# Substitutions in a nanobody against an HxlR-type helix-turn-helix protein

The surface covered by the nanobody was built from helices, strands and loops of an HTH hxlR-type domain-containing protein from Bacilli. It offered two kinds of chemistry: a nonpolar stretch of valines and prolines, and a set of polar side chains rich in positively charged arginine and lysine.

Target sequence: MKKEYNNRIEVVLDVIGGKWKSHILYHLTSGPTRTGELKRLVTGITQKMLTEQLKELEKDGLVSRKVYNQVPPKVEYSLTEQGESLKKGLKVLCDWGSDYIKHKYPNGEVIVKEDDHI

Starting nanobody: QWQLVESGGGLVQAGGSLRLSCTASGFTFDEFDFGWYRQTAGNEREWVAWIMTDGIPAYADSVKGRFTISRDNAKNTVYLQMNSLKPEDTAVYYCAALDDSKDPSPGNLYWGQGTPVTVSS

Predicted complex (target, then binder):
């Protein structure tokens, strides 16, 4: 985080901006998710990029990594309480995106393949 | 068809070191967790070390501080560096793989053929 920002949208972009962070957060709203499943859900992300993005989200307090004591060990990523507070904002953005497509492309020119949890 | 091939086992004196390798094929390597188990005659396979897709390792208490697991996704290979070896480490060492999206249970593991390690006094 920077010491100062020019406006509030700069904070949002710094924390959840870019192609990957919002996509990861979108899928984590469905609940705890193993790393391998996240990689499959966030289409096109490399394992290296996923690991880097998750570390940043964890550092920013939005995501937590949980290691289960079992054999073989299990690891899941989840939203923190602060990460969960983003769910309403993400839903508003998703609704806006759906409306945008309906108005701009009314003849079904744009298809959204997956949209079943927010 | 998938394959896990271990190498690097052999005979070593107590206090010595060995590095085991496991090369995986037929897997989407970076989506799998990998690890090592070991087995002595007449006993169940014992978990030794595990490394997850994010590169974070875990170890059994009996090897912690002496063994180091790592992965090289570019070479589709998992390594077990075994230092300060003891006669009790004598076993057949097996590479294991788990699809990170599946339940992490012994029944979901893929297994290699094993590589024998003997640590003499």
């Amino acid at each position: 985080m920077k010491k100062e920002y020019n406006n509030r949208i700069e904070v949002v972009l710094d924390v959840i901006g870019g192609k990957w962070k919002s996509h990861i957060l979108y899928h984590l709203t469905s609940g705890p998710t193993r790393t391998g499943e996240l990689k499959r859900l966030v289409t096109g992300i490399t394992q290296k990029m996923l690991t880097e993005q998750l570390k940043e989200l964890e550092k920013d307090g939005l995501v937590s990594r949980k290691v289960y004591n079992q054999v073989p060990p299990k690891v899941e990523y989840s939203l923190t309480e602060q990460g969960e507070s983003l769910k309403k904002g993400l839903k508003v953005l998703c609704d806006w995106g759906s409306d945008y497509i309906k108005h701009k492309y009314p003849n079904g020119e744009v298809i959204v393949k997956e949209d079943d949890h927010i | 068809q998938w394959q896990l091939v271990e190498s690097g086992g052999g005979l070593v004196q107590a206090g010595g070191s060995l590095r085991l390798s496991c090369t995986a094929s037929g897997f989407t390597f970076d989506e799998f967790d990998f690890g090592w188990y070991r087995q002595t005659a007449g006993n169940e396979r014992e978990w030794v070390a595990w490394i997850m897709t994010d590169g974070i390792p875990a170890y059994a208490d009996s090897v912690k501080g002496r063994f180091t697991i790592s992965r090289d996704n570019a070479k589709n290979t998992v390594y077990l560096q075994m230092n300060s070896l003891k006669p009790e480490d004598t076993a057949v060492y097996y590479c294991a793989a788990l699809d990170d999206s599946k339940d992490p249970s012994p029944g979901n593991l893929y297994w290699g053929q094993g590589t024998p390690v003997t640590v003499s006094s």

Residues are numbered sequentially along each chain, without an antibody numbering scheme. On the target, V67, V71, P72, P73 and V75 formed the nonpolar stretch along two strands and their connecting loop. The strands also carried R65, K74 and Y77, while R34 lay in a loop and T35, G36, K39, Q47 and T51 lay in helices. The nanobody met this surface with its three complementarity-determining regions (CDRs) and part of its framework.

All structures and binding effects described here were computed, and none was measured. Each candidate was compared with the parent sequence, meaning the best design up to that point.

## 1. D54N

In CDR2 of the nanobody, D54 formed a salt bridge with target R65 and a hydrogen bond with target Y77. Asparagine preserved its shape while removing its charge.

Predicted binding was reduced, and the substitution was dropped. The candidate could not be placed reliably on the target, so its contacts were unknown. Loss of the attraction to R65 was the likely cause, since a neutral amide cannot form a salt bridge.

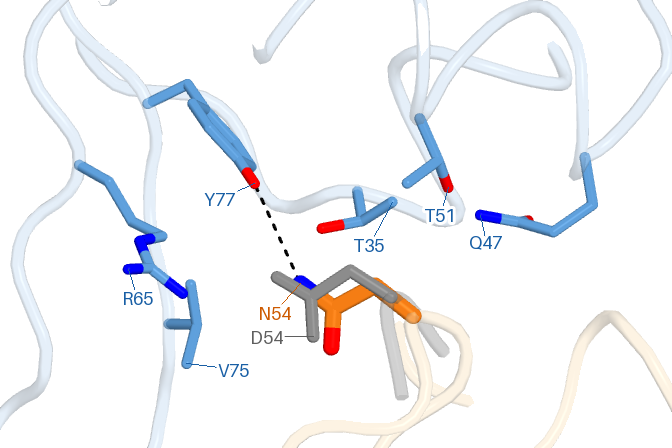
D54N is shown with the old side chain in gray, the new one in orange, and target residues including R65 and Y77 in blue. Each close-up shows one of several predicted models, with close polar atoms joined by dashes; the discussion ignores those that don't recur across predictions.

## 2. W50Y

Tyrosine replaced W50 in CDR2, whose indole ring lay against target P72 and P73.

This candidate came out behind in the prediction, and W50 stayed. No dependable model of the complex emerged. Proline rings stack well on aromatic faces, and the single ring of tyrosine may have covered the pair less fully than tryptophan did.

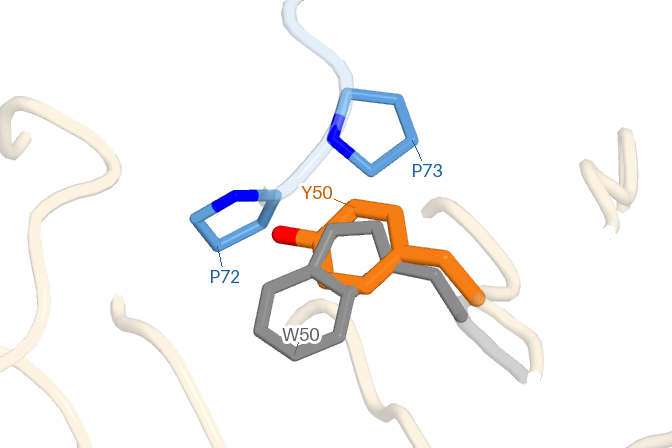
W50Y is shown beside target P72 and P73.

## 3. I56M

The branched side chain of I56, also in CDR2, rested against target R65. It was exchanged for the unbranched, more flexible methionine.

Predicted binding was essentially unchanged, and the parent sequence was retained. Methionine touched the same arginine, which suggested that this contact did not depend on a precise shape.

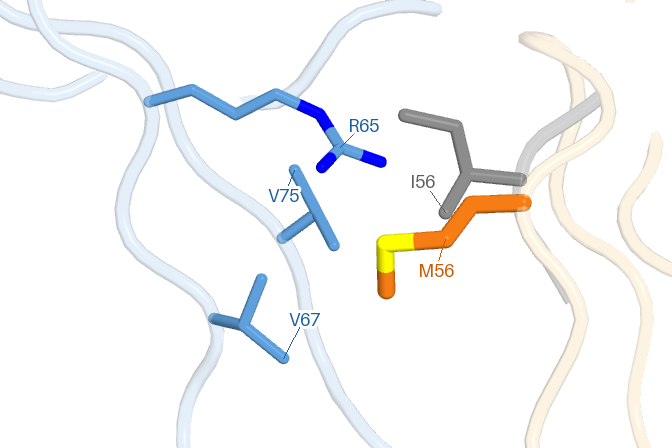
I56M is shown with target R65, V67 and V75.

## 4. I56W

The same nanobody isoleucine, in contact with target R65, was next replaced by the much larger tryptophan.

The substitution was predicted to be tolerated but offered no advantage, so I56 remained. Tryptophan kept the R65 contact and also reached target V67. The position apparently had room for bulk, but touching more of the target did not in itself make a better design.

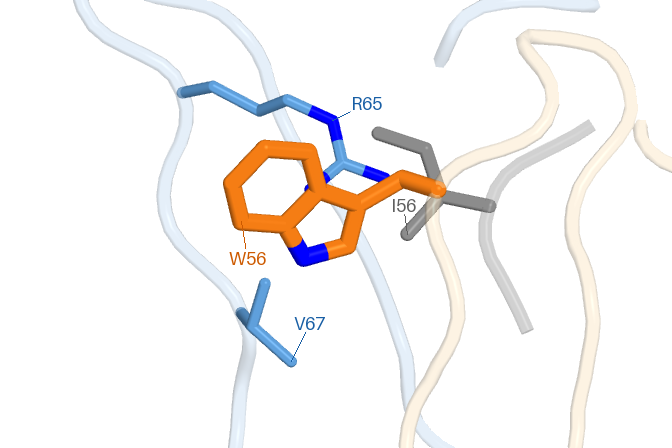
I56W appears alongside target R65 and V67.

## 5. M52F

M52 in CDR2 touched the nonpolar stretch of the target at V75. Phenylalanine put a rigid aromatic ring in place of its flexible chain.

Computed binding went up sharply, and this candidate became the parent sequence. F52 lay against target V67, P73, K74 and V75, and nanobody K102 gained a backbone hydrogen bond to target R34. The flat ring probably buried nonpolar surface across the strands that methionine had left exposed, with less flexibility to lose on binding.

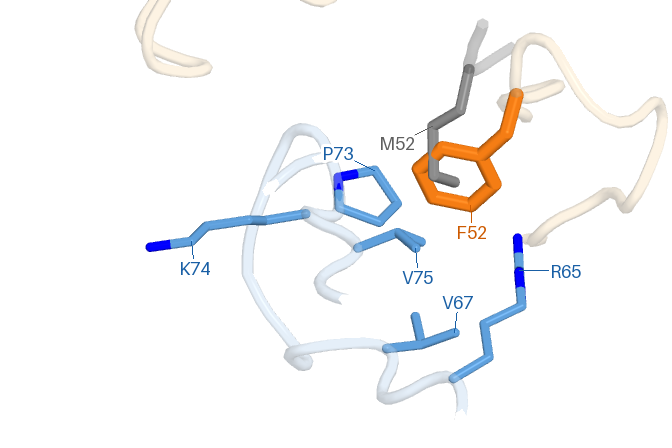
M52F is shown among target R65, V67, P73, K74 and V75.

## 6. D30Y

In the new parent sequence, D30 of CDR1 only grazed target Q47. Tyrosine replaced the small acid with a large, neutral ring.

The candidate came out behind in the prediction and was set aside. Y30 made fuller contact with Q47, so the contacts alone did not explain the result. One possibility was that the negative charge had been useful near a target surface rich in basic residues.

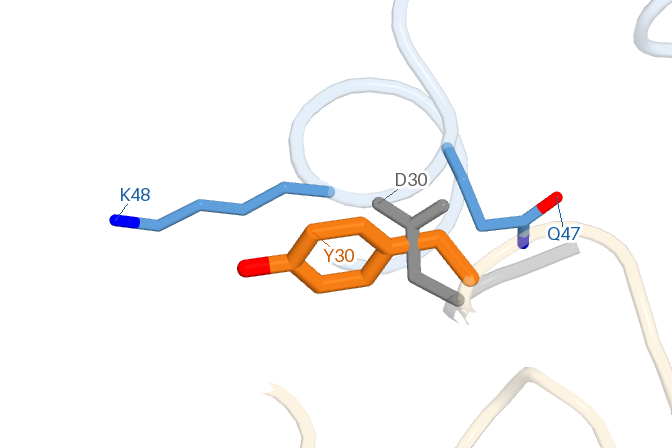
D30Y is drawn with target Q47 and K48.

## 7. T53I

T53 in CDR2 sat against target Q47. Isoleucine retained its branching but exchanged the hydroxyl for a larger, nonpolar group.

Computed binding went down, and threonine was kept. I53 touched target T35 as well as Q47. Elsewhere, nanobody D33 gained a salt bridge with target R34, while nanobody E31 lost its packing against target K39. The added bulk may have shifted the nanobody unfavorably against the helices.

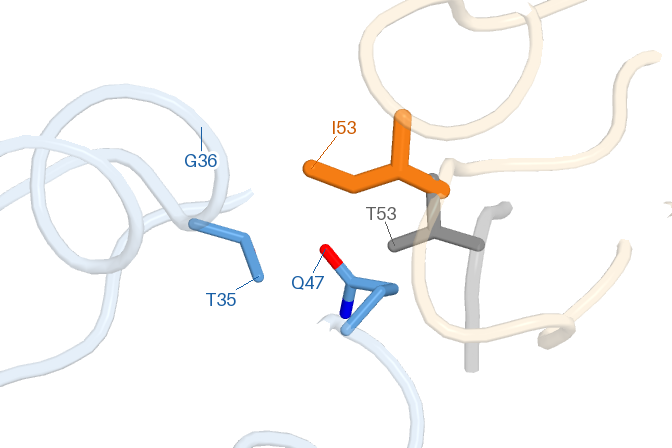
T53I is shown near target T35, G36 and Q47.

## 8. P104K

In CDR3, P104 nestled against target R34 and K74. The substitution introduced a long, positively charged lysine.

Predicted binding was reduced, leaving the parent sequence as it was. K104 found no stable contact with the target, and nanobody K102 lost its backbone hydrogen bond to R34. Repulsion from the two basic target residues plausibly turned the lysine away and disturbed the loop.

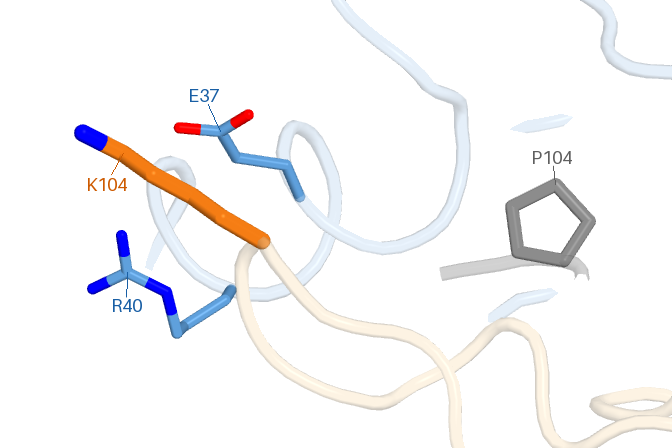
P104K is shown with target E37 and R40, with the old nanobody superimposed on the new pose.

## 9. T53H

Histidine placed a polar ring at nanobody position 53, where threonine had been in contact with target Q47.

This substitution was predicted to be severely damaging and was discarded. H53 left Q47 to press against target T35 and form a hydrogen bond with it. Nanobody E31 now touched Q47, and nanobody D100 lost its packing against target G36. As with isoleucine, a larger residue rearranged contacts beyond its own site, suggesting that space here was limited.

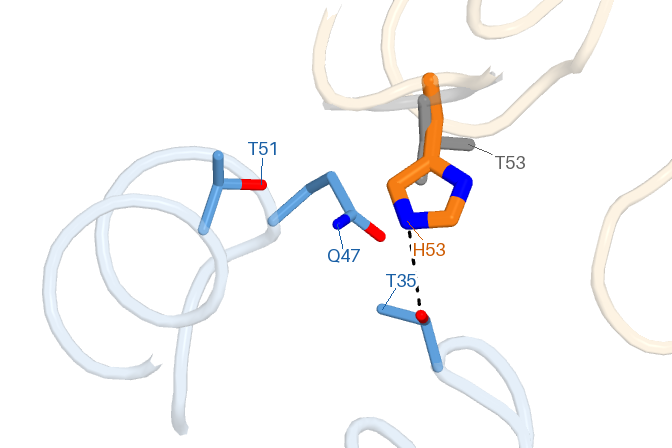
H53 from the T53H substitution is drawn with target T35, Q47 and T51.

## 10. F52N

The ring of nanobody F52 spanned target V67, P73, K74 and V75. It was replaced by the small, polar asparagine.

Computed binding went down steeply, so F52 was retained. Of those contacts, N52 kept only V75, and a new salt bridge between nanobody D33 and target R34 did not compensate. Together with the methionine comparison, this pointed to broad nonpolar coverage as the main contribution of position 52.

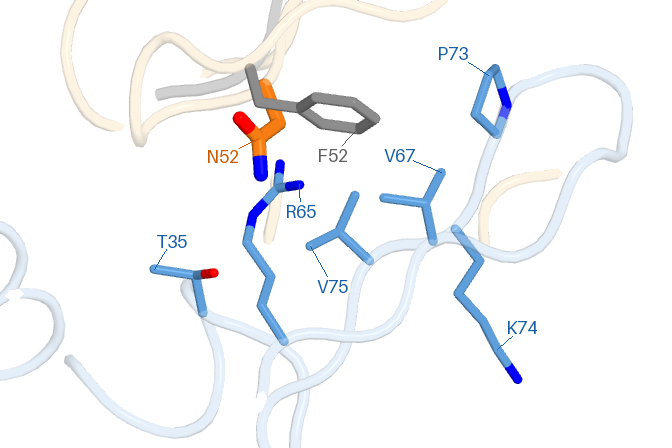
F52N is shown with target residues including V67, P73, K74 and V75.

## 11. P104Q

Glutamine, which is flexible but uncharged, replaced the CDR3 proline that lay against target R34 and K74.

Predicted binding stayed about the same, and the substitution was not carried forward. Q104 maintained contact with K74, although nanobody D100 lost both its backbone hydrogen bond and its salt bridge to R34. Proline therefore seemed dispensable, making charge the more likely explanation for the lysine result.

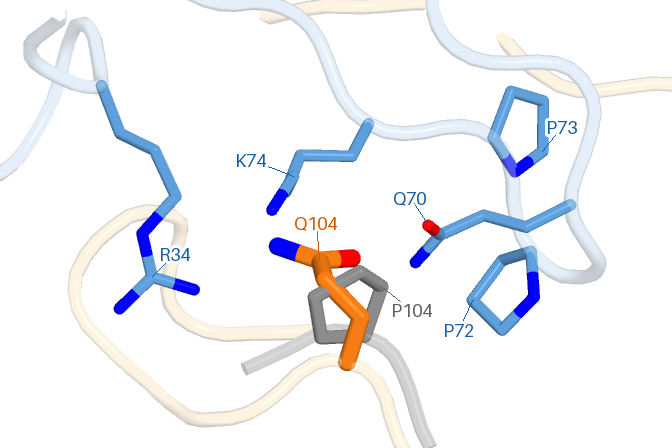
P104Q appears with target R34, Q70, P72, P73 and K74.

## 12. D54E

Nanobody D54 paired with target R65 and formed a hydrogen bond with target Y77. Glutamate kept the negative charge but extended the side chain by one methylene group.

The candidate came out far behind in the prediction, and aspartate stayed. E54 preserved the bond to Y77 and touched target T51, but the salt bridge was gone. The longer side chain probably held its carboxylate in a poor position for R65, so charge alone was not enough.

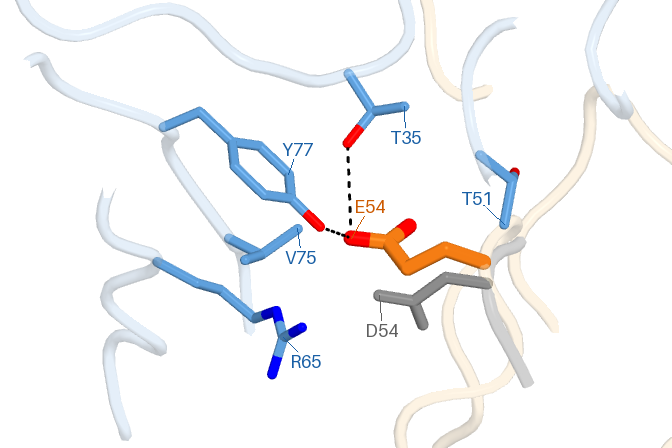
D54E is shown with target residues including T51, R65 and Y77.

## 13. D54N

Asparagine again replaced the nanobody aspartate that engaged target R65 and Y77, this time in the parent sequence carrying F52.

Predicted binding was greatly reduced, and the candidate was rejected. Once more, its placement was too uncertain for contacts to be assigned. The aromatic contact at position 52 apparently could not make up for the missing charge. Taken together, the amide and glutamate variants suggested that position 54 needed both the charge and the length of aspartate.

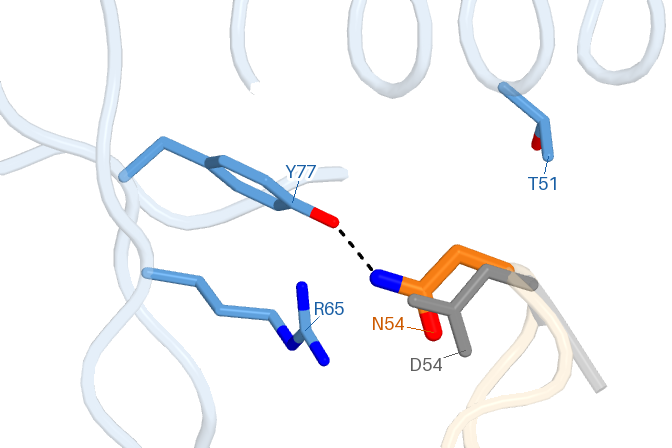
D54N is drawn beside target T51, R65 and Y77.

## 14. D103P

D103 in CDR3 made only glancing contact with target R34. Proline removed its charge and restricted the backbone immediately before nanobody P104.

The substitution was predicted to be advantageous and joined M52F in the parent sequence. P103 itself still only brushed R34, but nanobody P104 gained a backbone hydrogen bond to target Q70, and nanobody P106 settled against target P72. Nanobody D100 lost its salt bridge with R34. The benefit was probably indirect, arising from a loop shape that brought neighboring residues onto the target.

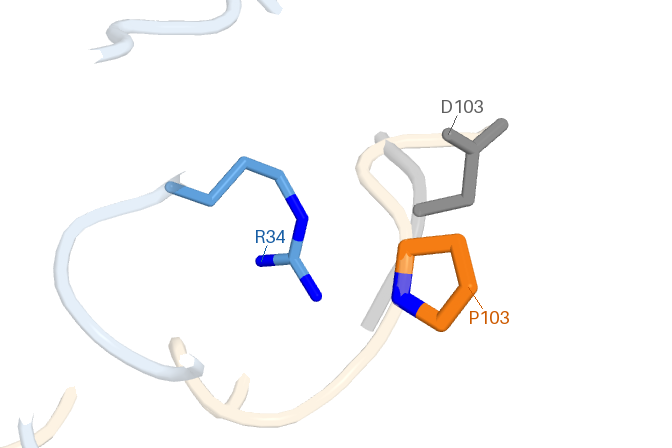
D103P is shown next to target R34.

## 15. D30Y

With P103 in place, D30 of CDR1 rested against target Q47. It was again exchanged for tyrosine.

Computed binding went down markedly, and D30 was retained. Y30 scarcely reached Q47, and nanobody E31 lost its packing against target K39, although nanobody L109 gained contact with target P72. Tyrosine had thus fallen behind whether or not it lay closely on Q47, consistent with a preference for a small, acidic residue here.

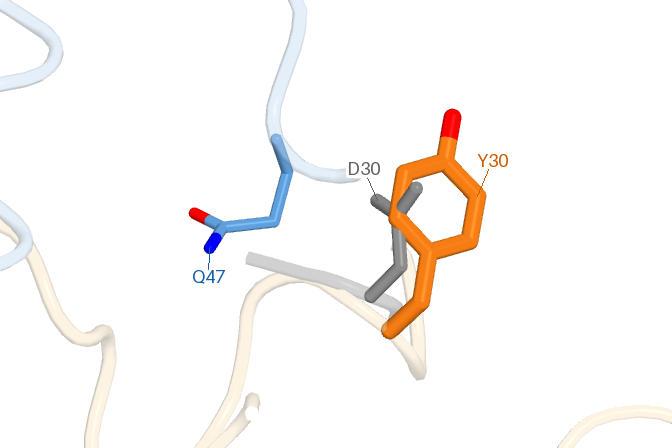
D30Y appears beside target Q47.

## 16. D100T

D100 in CDR3 formed a backbone hydrogen bond to target R34. It also lay against target G36 and made a hydrogen bond to that residue's backbone. The replacement was the neutral, branched threonine.

Predicted binding was improved, and the substitution was kept. T100 retained the backbone bond to R34 but lost the G36 contacts, so the contacts did not account for the gain. Because the aspartate no longer had a salt bridge in this parent sequence, threonine may have avoided the cost of stripping water from an unpaired charge.

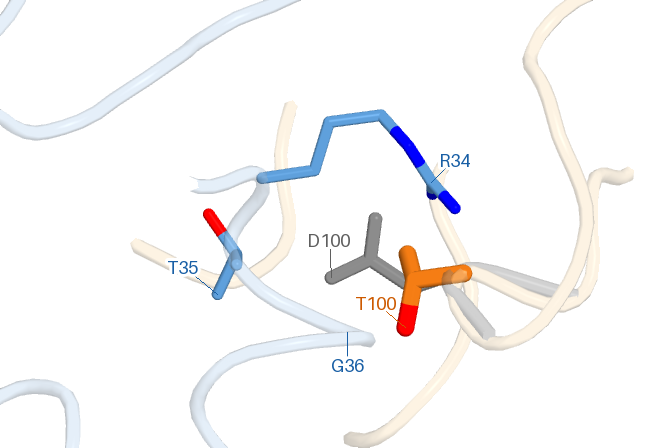
D100T is shown with target R34, T35 and G36.

## The resulting design and the preferences of the target

The best design was M52F/D100T/D103P, which came out far ahead of the starting nanobody in the prediction and had a confidently modelled interface.

Final nanobody: QWQLVESGGGLVQAGGSLRLSCTASGFTFDEFDFGWYRQTAGNEREWVAWIFTDGIPAYADSVKGRFTISRDNAKNTVYLQMNSLKPEDTAVYYCAALDTSKPPSPGNLYWGQGTPVTVSS

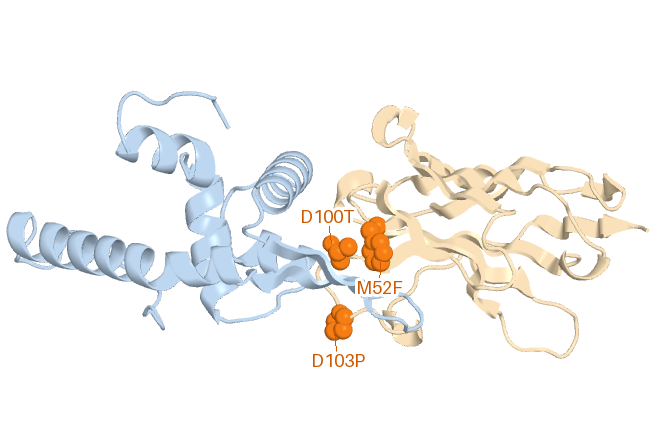
The whole final complex is shown with the target in pale blue, the nanobody in pale orange, and the side chains that differ from the start as orange spheres.

The predictions favored a binder anchored through CDR2. The nonpolar stretch of the target was best covered by aromatic side chains, with nanobody F52 across target V67, P73, K74 and V75, and nanobody W50 on target P72 and P73. Framework Y37 and W47 extended this cover to target V71, although neither was varied. Alongside the rings, the favored residues were aspartate at position 54, engaging target R65 and Y77, and a compact threonine at 53, hydrogen bonded to target Q47. Position 56 accepted nonpolar side chains of several sizes.

In CDR1, the preferred design kept D30 beside target Q47 and E31 paired with target K39. In CDR3, the predictions favored threonine at 100 and proline at 103, in a loop that made backbone hydrogen bonds to target R34 and Q70, while either proline or glutamine served at 104.

The changes to avoid, according to the predictions, were a smaller ring at nanobody position 50, loss of the ring at 52, added bulk at 53, a neutral or longer side chain at 54, tyrosine at 30, and a positive charge at 104.